Shaping a minibinder against the Reyvirus head-to-tail stopper

The starting design is a 92-residue minibinder that rests two helices against the head-to-tail stopper from Reyvirus, or possibly one domain of it. Structures and binding effects alike are computed from a predicted interface, and none is measured.

Target sequence: MADGFAFPYMVQTYSTVLDSWYDGSTWQDIRDASVALRDTARRTAANTEKRIVYRVPGSTEYGRDSRESLHIVWQGKRVPDWLGQSVASN

Starting design: SIFDKIEKFVKEVSKEVKVERTDYTLILTFTALADEVVSIEENIHKVLGKKFKKTMTIKKLSEEKVAPGASGPKSAKYEVTVEVKSEKPVNN

On the binder's first helix, F9 and V13 meet the target's Y22, while E12 hydrogen-bonds to the target's S15 and T16. The second helix runs along target residues 23 to 25, and its E36 forms a salt bridge with the target's R43. Each candidate makes replacements in the binder and is compared with the baseline, the best design so far.

Q: What happens with E to F at position 12, where the first-helix glutamate hydrogen-bonds to the target's S15, T16 and A45?

A: Predicted binding is much weaker, with no reliable placement of the binder. Phenylalanine's ring cannot replace the carboxylate's hydrogen bonds, which probably help anchor this helix.

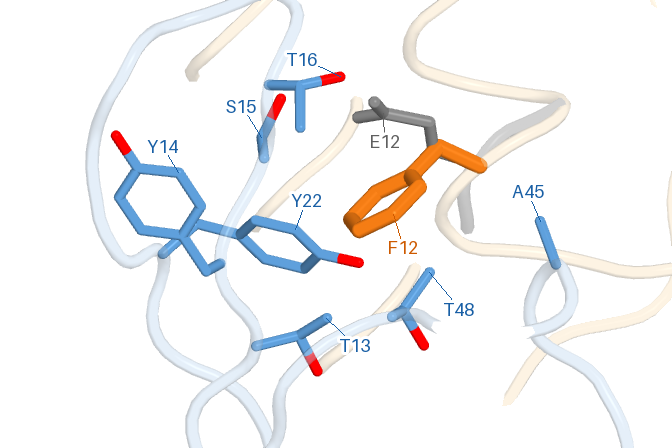
E to F at position 12, overlaid on the earlier pose near target S15, T16 and A45, with the old side chain gray, the new one orange and target residues blue. Dashes in these pictures mark polar contacts in a single prediction; the description keeps to bonds found in a majority of the models.

Q: How about N to S at position 43, a second-helix residue resting against the target's L18?

A: The candidate scores below the baseline, and its pose is uncertain. The shorter serine may fail to reach the leucine.

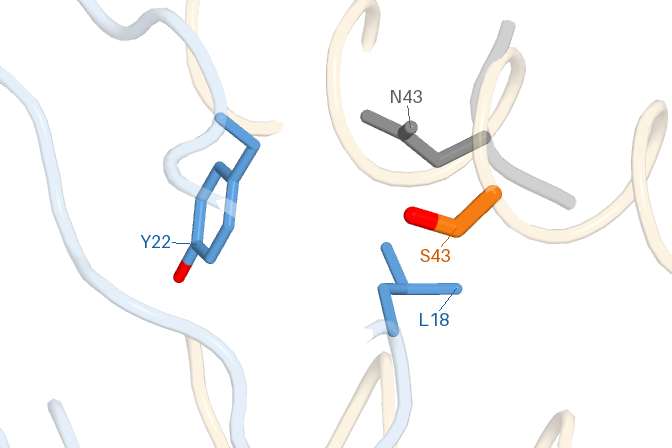
N to S at position 43, overlaid on the earlier pose near target L18 and Y22.

Q: What does S to W at position 14 do, in a loop that grazes the target's R43 and T44?

A: Predicted binding is essentially unchanged, so the baseline stays. Tryptophan lies against the target's R43, and the second helix gains contact with the target's Y22, while the binder's E12 loses its backbone bond to the target's A45. These shifts may cancel.

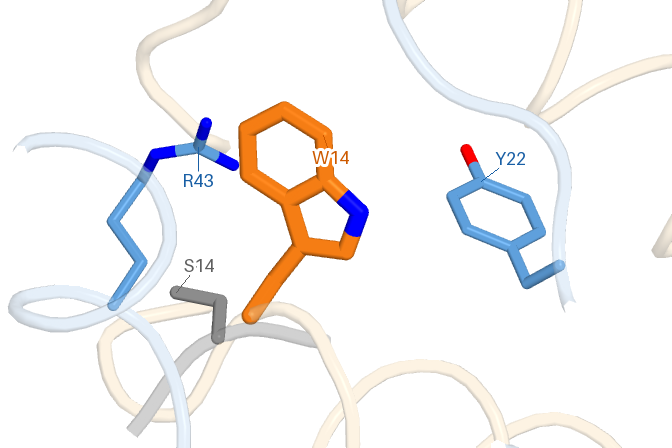
S to W at position 14, with target Y22 and R43.

Q: Suppose K to H at position 5 comes with L to F at position 33? The first-helix lysine brushes the target's V17, and the loop leucine skims the target's S25, D39, T40 and R43.

A: The pair is computed to be unfavorable, and no dependable pose emerges. A rigid ring might fit poorly at either site, but the effects cannot be separated.

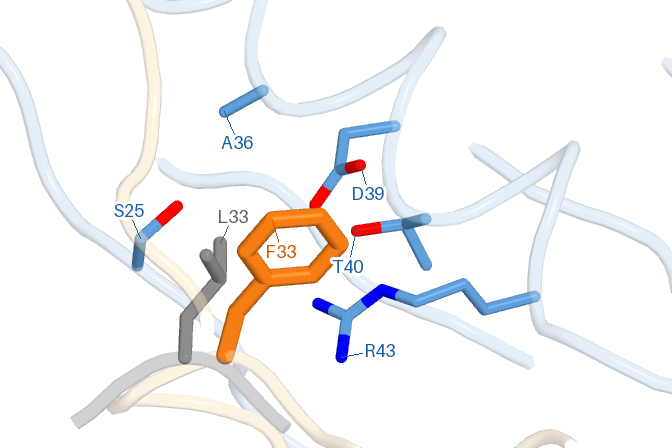
L to F at position 33, overlaid on the earlier pose near target S25, D39, T40 and R43.

Q: What follows from S to A at position 71, a loop residue in faint contact with the target's V35?

A: It scores level with the baseline and is not kept. Alanine makes no lasting target contact, suggesting that the serine hydroxyl contributes little.

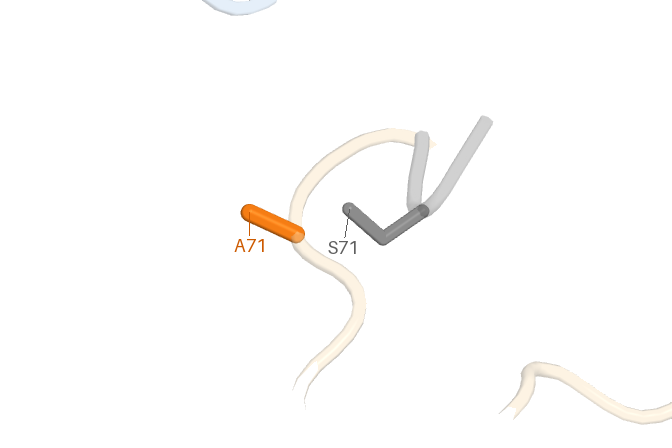
S to A at position 71, with no target residue close enough to draw.

Q: And D to N at position 35, where the second helix touches the target's S25?

A: Predicted binding is weaker, and the binder's placement becomes doubtful. Asparagine is similar in size but neutral, with a donor in place of an acceptor oxygen, so charge or hydrogen-bonding pattern may matter here.

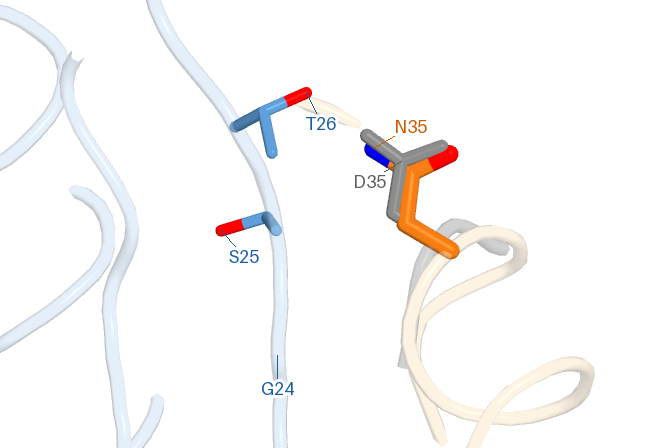
D to N at position 35, with target G24, S25 and T26.

Q: What about A to R at position 34, in the second helix, with F to K at position 52, in a loop? Neither original residue keeps contact with the target.

A: Predicted binding is stronger, and this becomes the baseline. The new residues make no steady contact either, so direct interactions do not explain the gain. An effect on the binder's fold or surface charge is possible, and neither replacement can be credited alone.

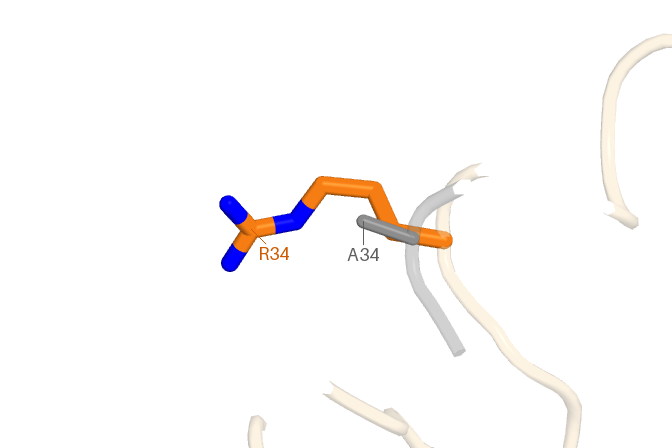
A to R at position 34, with no target residue close enough to draw.

Q: How does E to D at position 12 fare? The glutamate now hydrogen-bonds to the target's S15, T16, V17 and A45.

A: It scores far below the baseline, without a trustworthy pose. Aspartate keeps the charge but is one carbon shorter. Taken with the phenylalanine result, this suggests the site needs both a carboxylate and the length to deliver it.

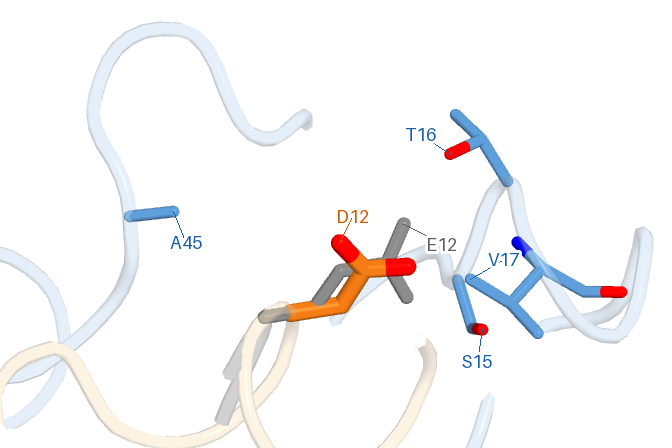
E to D at position 12, overlaid on the earlier pose near target S15, T16, V17 and A45.

Q: What if F to Q at position 9 accompanies L to F at position 33? The phenylalanine nestles among the target's S15, V17, L18 and Y22, and the leucine touches the target's R43.

A: Predicted binding is far weaker, with no settled pose. Putting a polar amide on a largely hydrophobic patch is a plausible cause. However, the replacement at 33 also appears in an earlier unfavorable pair and may share the responsibility.

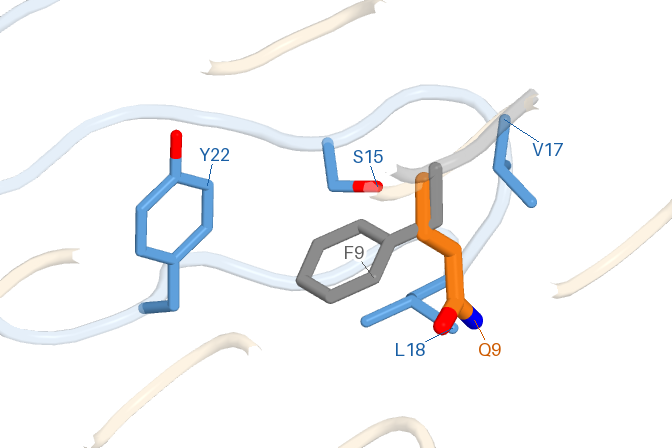
F to Q at position 9, overlaid on the earlier pose near target S15, V17, L18 and Y22.

Q: What comes of K to Q at position 15 with D to Y at position 35? The loop lysine bonds to the backbone of the target's R42 and R43 and touches its T44, while the aspartate meets the target's S25.

A: The combination is computed to be strongly unfavorable, and the pose is unreliable. Losing the aspartate would fit the earlier asparagine result, though the glutamine may contribute too.

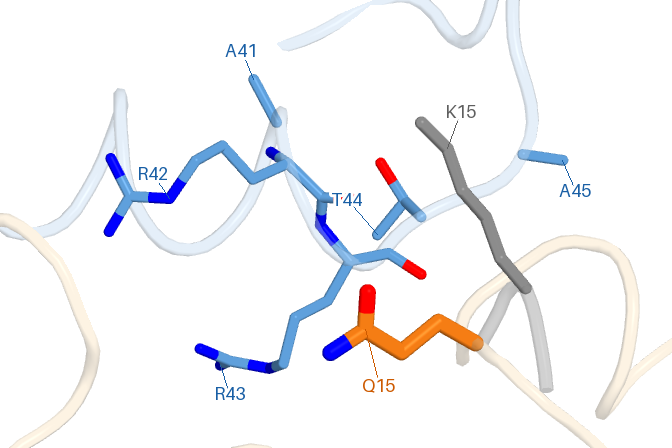
K to Q at position 15, overlaid on the earlier pose near target R42, R43 and T44.

Q: How do S to P at position 39 and N to Q at position 43 work together? On the second helix, the serine hydrogen-bonds to the backbone of the target's D23, and the asparagine touches the target's L18.

A: They score below the baseline. Both new residues reach the target's Y22 while still touching their old neighbors, but the hydrogen bond is gone. Proline lacks a hydroxyl and tends to strain helices, making it the likelier, though unproven, cause.

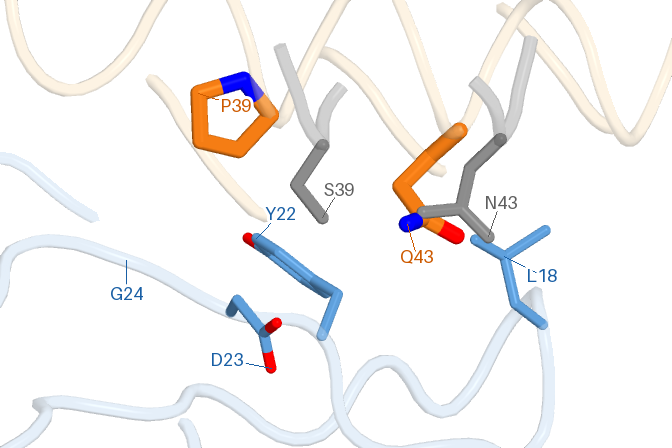
S to P at position 39 and N to Q at position 43, with target L18, Y22 and D23.

Q: What about K to H at position 15 alone, given the lysine's contacts with the target's R42, R43 and T44?

A: Predicted binding holds about steady, and the baseline stays. Histidine loses the target's R42 and T44 but still touches R43 and keeps the backbone-to-backbone bond to it. That bond may matter more than the lysine side chain.

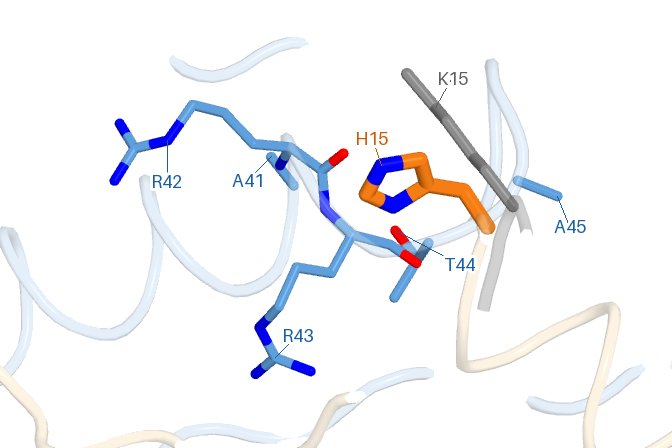
K to H at position 15, with target R42, R43 and T44.

Q: What does S to N at position 14 bring, where serine only brushes the target's R43?

A: This candidate scores above the baseline and replaces it. Asparagine settles against the target's R43, and the binder's E36 and I40 engage the target's Y22, though some other contacts fade. Tryptophan makes similar gains without benefit, so contacts are an incomplete explanation. Asparagine may better suit the loop's shape.

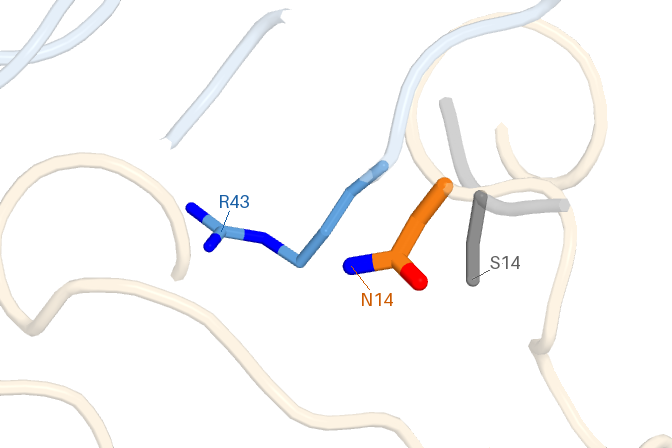
S to N at position 14, with target R43.

Q: And K to P at position 15, where lysine touches the target's R43 and T44 and shares a backbone bond with R43?

A: Predicted binding is much weaker. Proline touches both target residues, but the backbone bond disappears, as does a bond from the binder's D35 to the target's T26. Unlike histidine, proline has no backbone NH and restricts the loop, which probably explains the difference.

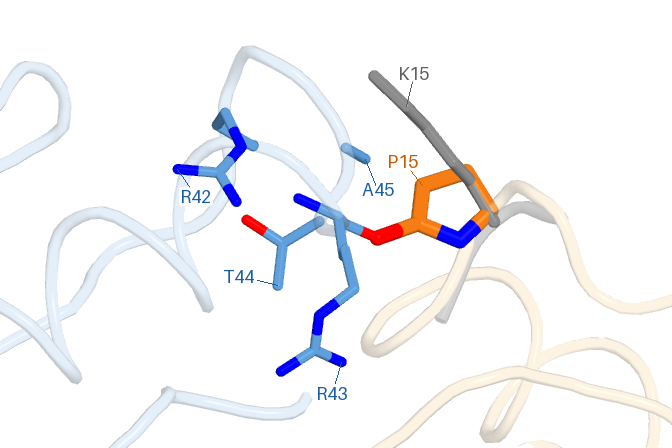
K to P at position 15, with target R42, R43 and T44.

Q: How about I to V at position 40, a second-helix residue lying against the target's Y22?

A: The replacement is computed to be neutral and is not adopted. Valine keeps the contact, so a slightly smaller branched hydrophobic residue seems sufficient.

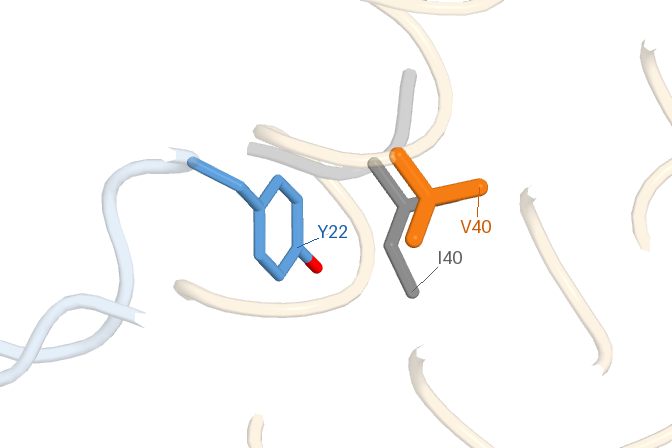
I to V at position 40, with target Y22.

Q: What happens with K to N at position 74, a loop residue with no lasting target contact?

A: Predicted binding is stronger, giving a new baseline. Asparagine hydrogen-bonds to the backbone of the target's T26 and leans on its W27. The binder's L33 also reaches that tryptophan, while the binder's P73 shifts from it to the target's F7. The short amide seems well suited to this strand, apparently outweighing lost bonds to the target's T40 and A45.

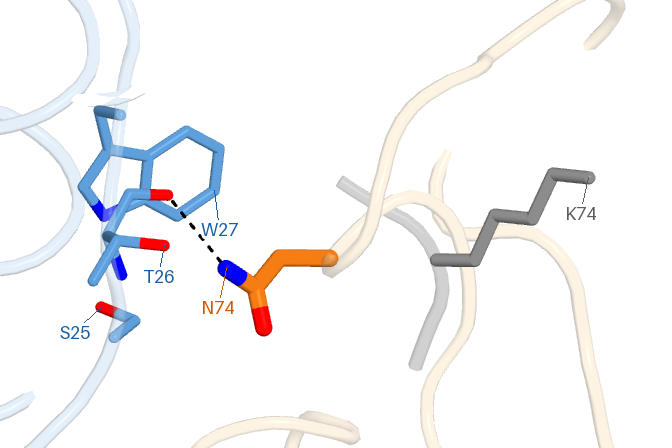
K to N at position 74, with the old binder overlaid on the new pose near target S25, T26 and W27.

Q: What about P to Y at position 73, the loop residue resting on the target's F7?

A: It scores far below the baseline. Tyrosine touches the target's F7 and W27 and hydrogen-bonds to its T26, but the binder's D35 loses its hold on the target's S25 and T26. The larger residue may displace a more valuable interaction, or the loop may need proline's rigidity.

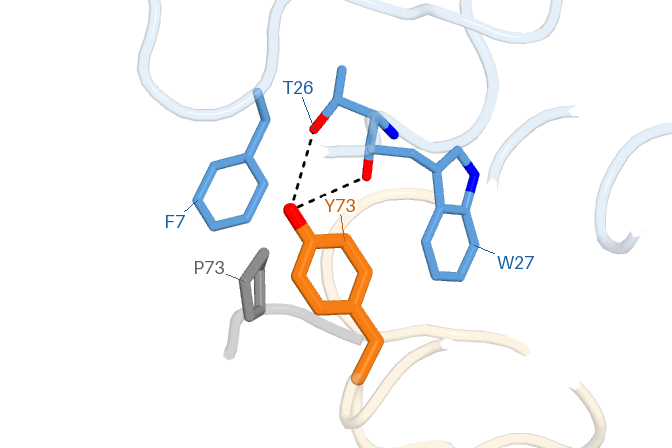
P to Y at position 73, with the old binder overlaid on the new pose near target F7, T26 and W27.

Q: What results from V to P at position 13 with S to I at position 39? Both helical residues touch the target's Y22, and the serine also bonds to the backbone of the target's D23.

A: The pair is computed to be highly unfavorable, with no convincing pose. Proline could distort the first helix, and isoleucine cannot make the serine's side-chain hydrogen bond. Either or both could be responsible.

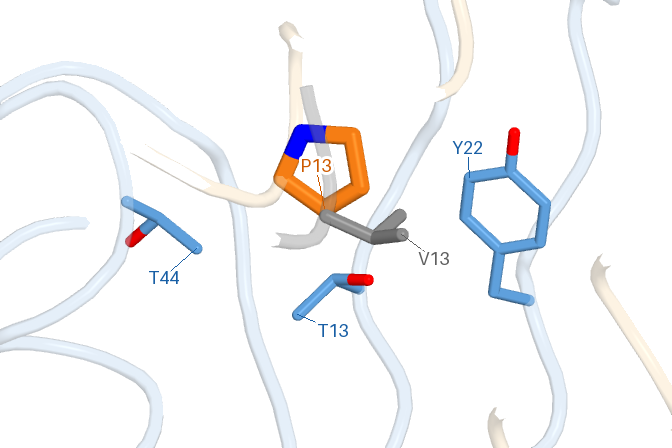
V to P at position 13, with target T13, Y22 and T44.

The best design overall carries S to N at position 14, A to R at position 34, F to K at position 52 and K to N at position 74. Its interface is confidently modelled, and its predicted binding is much stronger than the starting design's.

Final design: SIFDKIEKFVKEVNKEVKVERTDYTLILTFTALRDEVVSIEENIHKVLGKKKKKTMTIKKLSEEKVAPGASGPNSAKYEVTVEVKSEKPVNN

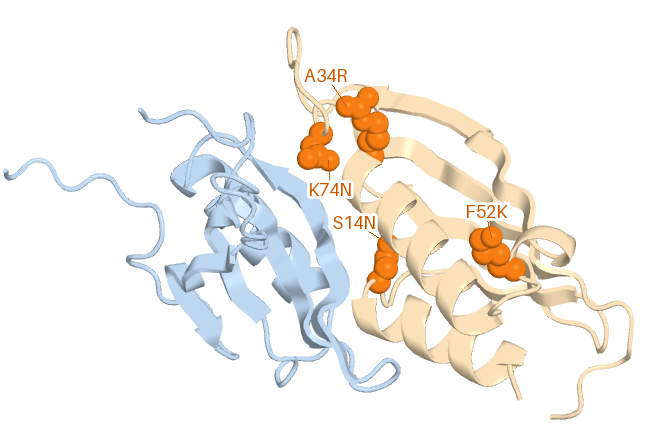
The final complex, with the target pale blue, the binder pale orange and side chains that differ from the start as orange spheres.

The predictions favor a binder that covers the target's V17, L18 and Y22 with hydrophobic side chains: phenylalanine at 9, valine at 13, and isoleucine or valine at 40. Around that patch, they favor precisely placed polar groups. The binder's E12 reaches the target's S15 and T16, its D35 and N74 hold the target's T26, and its E36 pairs with the target's R43. Asparagine is preferred at binder positions 14 and 43, and serine at 39 supplies a bond to the backbone of the target's D23, though it is never tested alone.

Binder position 15 accepts lysine or histidine, both preserving the backbone bond to the target's R43. The predictions argue against proline there or in the contacting helices, against shortening the binder's E12 or N43, and against removing the carboxylate at 12 or 35. They also favor keeping proline at 73, where a tyrosine's extra contacts come at the expense of the binder's D35.